Target, coiled-coil-helix-coiled-coil-helix domain-containing protein 7 from Ciona intestinalis: MAGKKTTNYFNRDVNPCVEEQKESIACLEGNNYKKDKCNIPFANYQECVGFWKNVSRKRNQQGIQPAIPTLSEQEQIKRFLGDKLPYIALSDS

Starting design, a 91-residue minibinder: MSLTEKIAQQFFQFLEENGIDIEEVEKKIETIEKKIEIIEKKAEKVEKKHGHHHHHPDGRILLMILEKIIKILQMIEVLLELYLIQLGLND

Predicted starting complex, target first:
Amino acid sequence: MAGKKTTNYFNRDVNPCVEEQKESIACLEGNNYKKDKCNIPFANYQECVGFWKNVSRKRNQQGIQPAIPTLSEQEQIKRFLGDKLPYIALSDS
Amino acid sequence: MSLTEKIAQQFFQFLEENGIDIEEVEKKIETIEKKIEIIEKKAEKVEKKHGHHHHHPDGRILLMILEKIIKILQMIEVLLELYLIQLGLND
């Protein structure tokens, strides 16, 4: 059990948008992989990626490590921004 | 993890490990889809011209196979789009 179970793609330490990505995948699974029926979750996922990419870039410029915020920092940022967050944050439950 | 999530994870790992040119694959898929649409239109015209109860079973089987191929290609295209979005995090 100590070995890797998932790759970096579904690990919140490298992908702050895992839940938004999973919602897009769930929509595809439920709609026979027709993307045009899943525009809303795809757009939300894209906005999530854009937001955290920008946060990571700013942290790099300021010399803050890690550039991608830790899980605790991600939750603090989301709580602080609230409705100003440019995407709909999904929880793992 | 859902089956689709497992497939996506394995597919994304494959794309990254092999340095797949996503743009080139998307162009090839689009070309194949256009060729399939042409073949489907031709097959439909042949069936319409015969206008009989007795359809040639090979034509119907071919159309069924082409429809399945289109669906697989569409699945690949949407997974590629998710992969490209994910790559934005590493930019």

The site comprised a helical surface of the target, including Ile25, Leu28, Phe42, Tyr45 and Val49, flanked by loops bearing Tyr9, Phe10 and Tyr33. The starting binder covered it with helices 1 and 3, and formed salt bridges to target Lys35 and Lys53. All structures and binding outcomes were computed, with none measured experimentally.

## Mutant 1

E5L, Q9E and L82G together were computed to be unfavorable. Binder Leu82 had packed against target Ile25, Phe42 and Tyr45, whereas glycine offered only a backbone hydrogen bond to Tyr45. Binder Leu5 retained target Ile25 but lost Phe10 and Lys22, position 9 remained marginal, and the pose shifted. Removing a side chain from the hydrophobic center was a plausible cause.

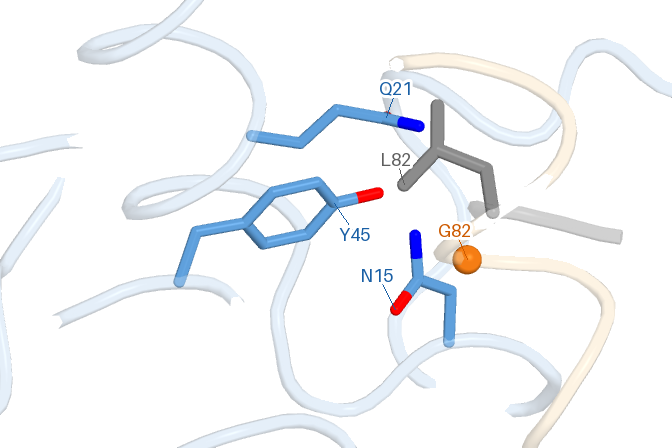
L82G near target Asn15, Gln21 and Tyr45, with the parent laid onto the new pose (old side chain gray, new orange, target residues blue). In every panel, a dashed line is a polar contact in that particular model; the description keeps to bonds found in a majority of the models.

## Mutant 2

Combining E5S, L89M and D91N gave an unfavorable prediction. Binder Met89 reached target Trp52, Lys53 and Ile68 while leaving Asn15. However, neutral Asn91 lost the aspartate's salt bridge to target Lys53, and the short Ser5 kept only target Phe10. These losses may have outweighed the methionine's reach.

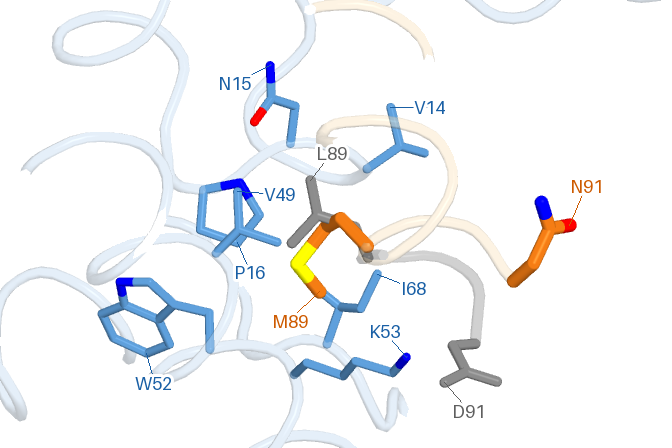
L89M and D91N with target Pro16, Val49, Trp52, Lys53 and Ile68.

## Mutant 3

The pair E5Q and I85H was computed to be strongly unfavorable, and no reliable pose emerged. In the parent, Ile85 had rested on target Tyr45, Gln46 and Val49, and Glu5 on target Phe10, Lys22 and Ile25. A rigid imidazole may have fitted the former patch poorly, although losing the charge at position 5 could also have mattered.

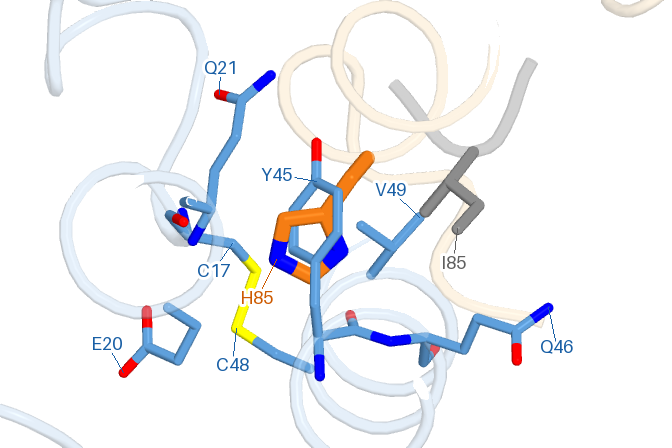
I85H laid onto the parent's pose, near target Tyr45, Gln46 and Val49.

## Mutant 4

Q9N, L82F and Q86N were computed to be favorable, and this mutant became the parent. Binder Phe82 kept the leucine's partners and added target Gln21, Ser24 and Leu28, suggesting that its ring filled the site more completely. Binder Asn86 hydrogen-bonded to target Tyr45 as well as Gln21, and Asn9 settled against target Phe10. Any of these could have contributed.

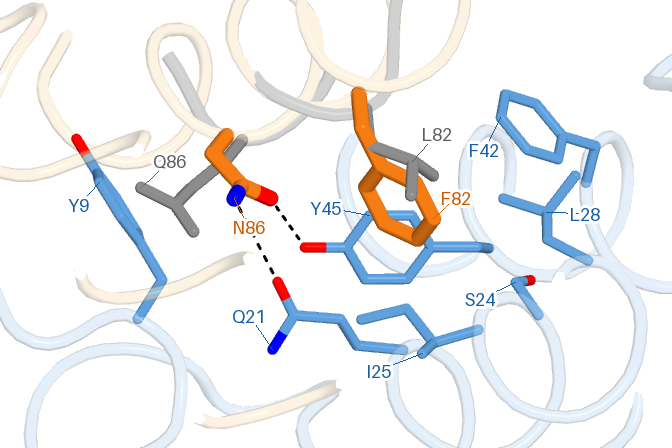
L82F and Q86N with target Tyr9, Gln21, Ile25, Leu28, Phe42 and Tyr45.

## Mutant 5

For N9W, Q13L and V78W, the computed effect was strongly unfavorable. The complex could not be modelled with confidence. Binder Val78 had sat against target Leu28 and Phe42, and Asn9 against target Phe10, so tryptophan may have crowded either spot. Leucine also could not reproduce a side-chain hydrogen bond from binder Gln13 to target Thr6.

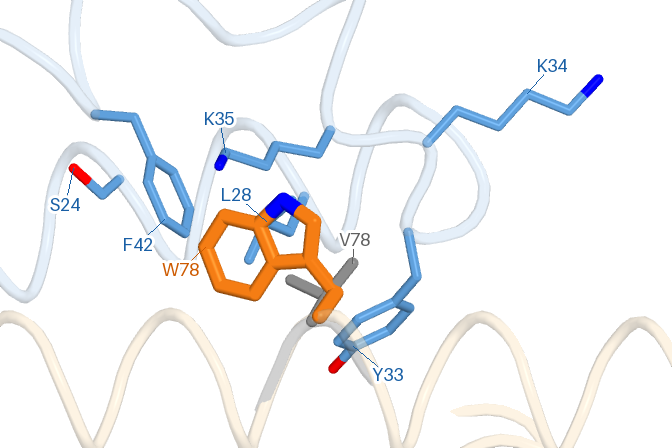
V78W laid onto the parent's pose, near target Leu28, Tyr33, Lys35 and Phe42.

## Mutant 6

The mutations Q74R, N86L and N90H produced a favorable prediction and were carried forward. Binder Arg74 packed on target Tyr33 and Lys34, despite the lysine's like charge. Binder Leu86 gave up hydrogen bonds to target Gln21 and Tyr45, packing instead on Tyr9 and Asn15. Position 90 exchanged a hydrogen bond to target Tyr9 for one to the Val14 backbone, and its histidine lay against Val14 and Ile68. Broader coverage of the target's loops may have explained the gain.

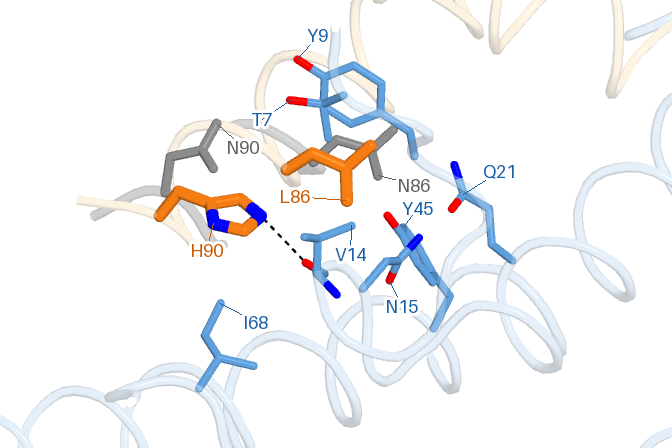
N86L and N90H with target Tyr9, Val14, Asn15 and Ile68.

## Mutant 7

M75L with L89P was computed to be unfavorable. Binder position 75 still touched target Tyr33, but Pro89 lost the leucine's packing on target Trp52 and Lys53. Proline, which lacks a backbone NH, may also have distorted the end of helix 3.

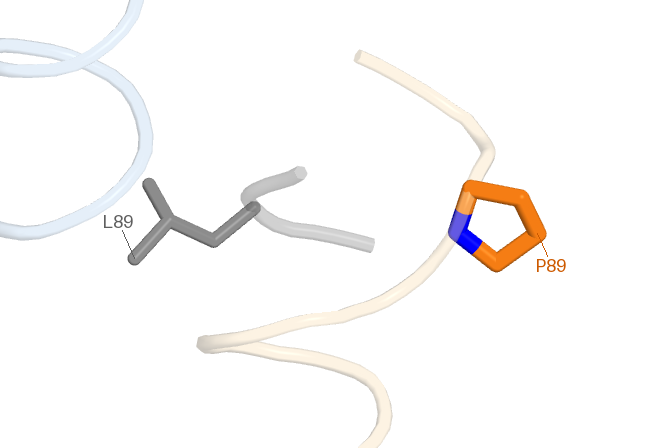
L89P, with the parent laid onto the new pose and no target residue close enough to draw.

## Mutant 8

Introducing S2K, E5W and N9H was strongly unfavorable in the calculation, which left the binder's placement uncertain. The parent's Ser2 had hydrogen-bonded to target Glu29, its Glu5 had packed on target Phe10, Lys22 and Ile25, and its Asn9 had bonded to target Asn8 and the Tyr9 backbone. All the replacements were larger and may have overfilled this end of the interface.

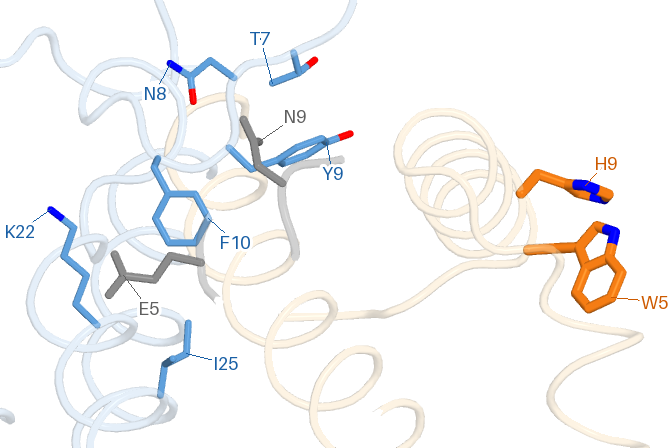
N9H and E5W laid onto the parent's pose, near target Asn8, Tyr9, Phe10, Lys22 and Ile25.

## Mutant 9

A8L and D91S were computed to be highly unfavorable. Their own contacts hardly explained this: binder position 8 still met target Phe10, and position 91 still only grazed target Lys53. Nearby, binder Ser2 and Thr4 lost hydrogen bonds to target Glu29 and Tyr33, respectively, so the larger leucine may have nudged helix 1 out of place.

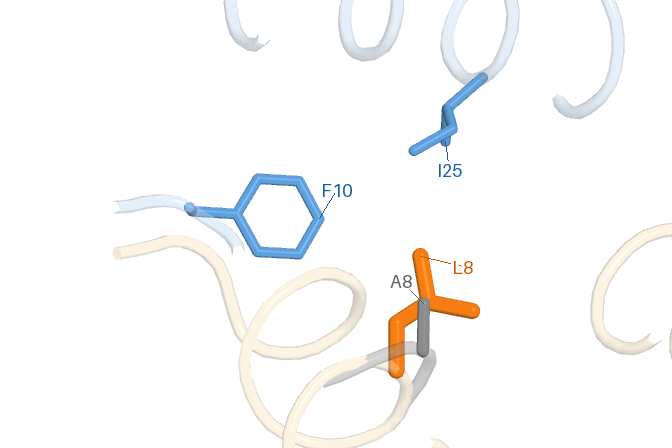
A8L with target Phe10 and Ile25.

## Mutant 10

The prediction for L15I, E81D and H90N was unfavorable. Binder Asp81 preserved the salt bridge to target Lys35 but not the longer glutamate's packing against it. Binder Asn90 lost the histidine's hold on target Val14 and only brushed Ile68, while position 15 stayed out of steady contact. Shorter side chains at 81 and 90 probably covered less of the target.

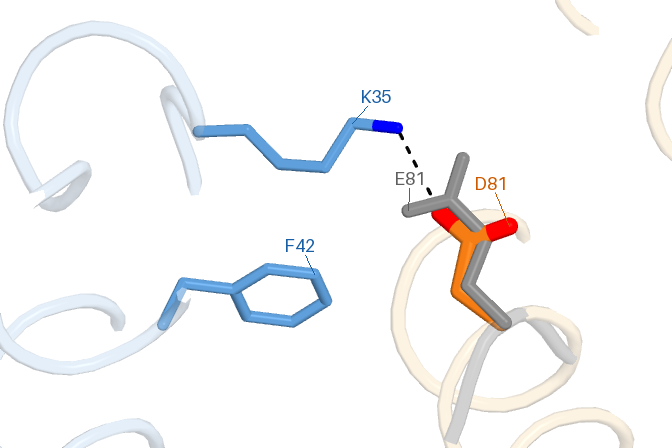
E81D with target Lys35 and Phe42.

## Mutant 11

L79F and I85L were computed to be favorable, giving a new parent. The contacts did not account for this. Binder Phe79 only skimmed target Tyr33, and Leu85 kept target Tyr45 and Val49 while losing Phe42. Leucine's higher helix propensity or better packing within the binder may have helped.

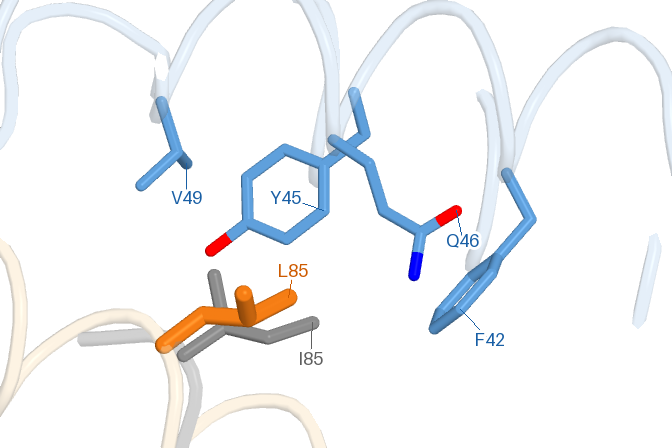
I85L with target Phe42, Tyr45, Gln46 and Val49.

## Mutant 12

Together, F12A, Q13N and V78N had a strongly unfavorable computed effect. Binder Asn78 placed a polar amide against target Leu28, bonding to the Tyr33 backbone but losing the valine's packing on Lys35. Binder Ala12 still touched target Tyr9, though without an aromatic ring, and Asn13 kept the bond to the target's Thr7 backbone. Reduced hydrophobic burial at 12 or 78 was a likely cause.

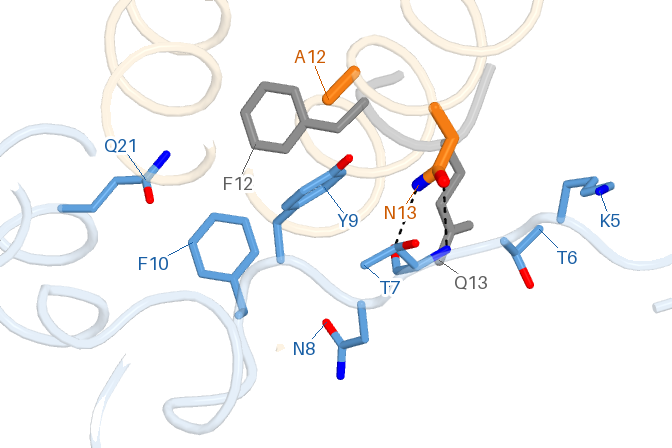
Q13N and F12A with target Thr6, Thr7, Tyr9 and Phe10.

## Mutant 13

V78T, F79L and F82W were computed to be very unfavorable. Binder Thr78 made only faint contact with target Leu28 and Lys35, and Leu79 had no stable partner. Binder Trp82 gained target Leu28 but lost Gln21, while Arg74 came away from target Tyr33 and Lys34. The bulky indole, the polar threonine or both may have unsettled helix 3.

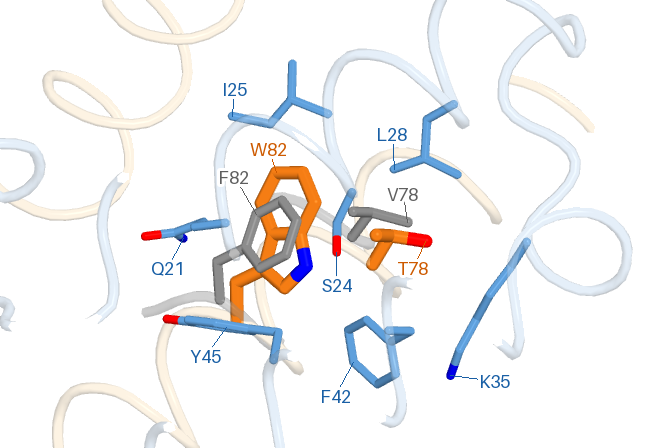
F82W and V78T with target Gln21, Ile25, Leu28, Lys35, Phe42 and Tyr45.

## Mutant 14

Q13N with K71R was computed to be essentially neutral, and the parent was retained. Binder Asn13 shifted its packing from target Tyr9 to Thr7 and kept the backbone hydrogen bond. Binder Arg71 preserved the lysine's packing on target Asn32 and Tyr33 and added a hydrogen bond to Asn32. This tolerance suggested that F12A or V78N, rather than Q13N, had driven the loss in mutant 12.

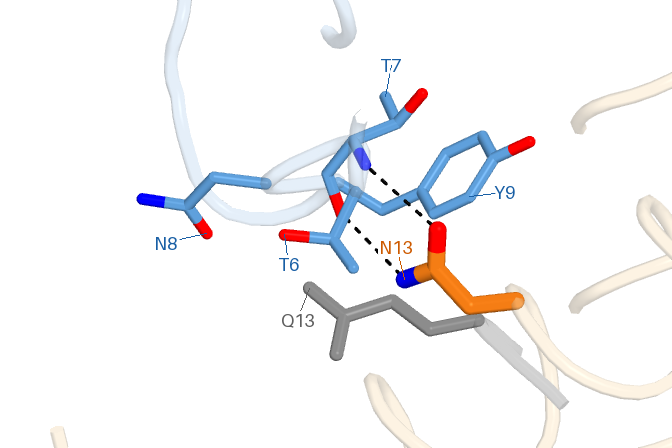
Q13N with target Thr6, Thr7, Asn8 and Tyr9.

## Mutant 15

A strongly unfavorable prediction followed from E5K, F82L and L86F. Binder Leu82 lost the phenylalanine's contacts with target Gln21 and Ser24. Binder Lys5 added target Ile25 but put a positive charge beside Lys22, and Phe86 added target Val14 while binder Gln13 lost target Thr6 and Thr7. Underfilling at 82, repulsion at 5 and crowding at 86 were all possible causes.

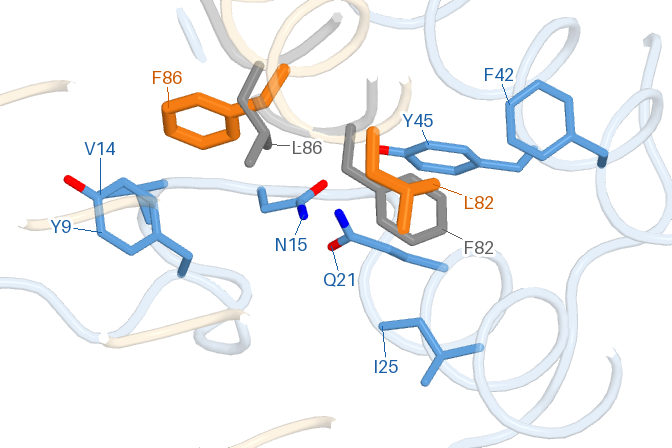
F82L and L86F with target Tyr9, Val14, Gln21, Ile25, Phe42 and Tyr45.

## Mutant 16

F12W, E17F and L85E made little computed difference, so the parent stood. Binder Trp12 extended from target Tyr9 to Phe10 and Gln21, whereas Phe17 left target Thr6 and scarcely reached Lys4. Binder Glu85 kept target Tyr45 but lost Val49, which binder Leu89 picked up. Gains and losses may have cancelled.

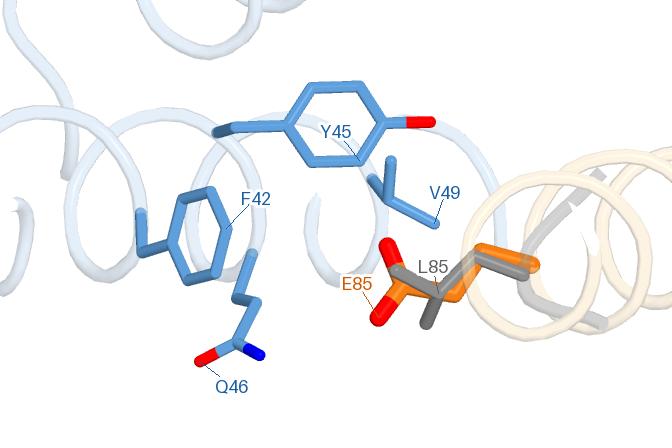
L85E with target Phe42, Tyr45, Gln46 and Val49.

## Final design

The best design overall was mutant 11: MSLTEKIANQFFQFLEENGIDIEEVEKKIETIEKKIEIIEKKAEKVEKKHGHHHHHPDGRILLMILEKIIKILRMIEVFLEFYLLLLGLHD

Relative to the start, it carried Q9N, Q74R, L79F, L82F, I85L, Q86L and N90H. Its binding was computed to be far more favorable, and its interface was modelled with confidence.

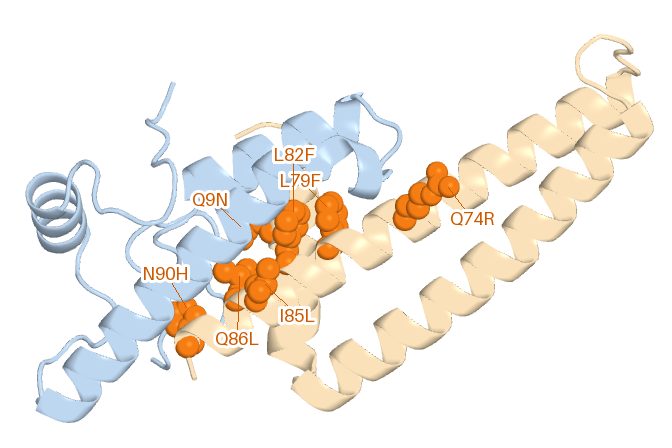
The final complex, with the target pale blue, the binder pale orange and side chains differing from the start as orange spheres.

Because mutations always came in groups, preferences at single positions remained inferences. The predictions favored a hydrophobic center on helix 3: Phe82 against target Ile25, Phe42 and Tyr45, a compact Val78 on target Leu28, and leucines at 85, 86 and 89, although one neutral mutant tolerated Glu85. Around this center they favored Glu81 paired with target Lys35, Arg74 along target Tyr33 and Lys34, and His90 on target Val14 and Ile68.

On helix 1, they favored Glu5 beside target Phe10 and Lys22, a small Ala8, an aromatic residue at 12 on target Tyr9, and amides at 9 and 13 that hydrogen-bonded to the target's N-terminal loop. They argued against replacing Glu5, adding bulk at 8 or 9, placing polar or large residues at 78, substituting glycine, leucine or tryptophan for Phe82, and introducing histidine at 85 or proline at 89.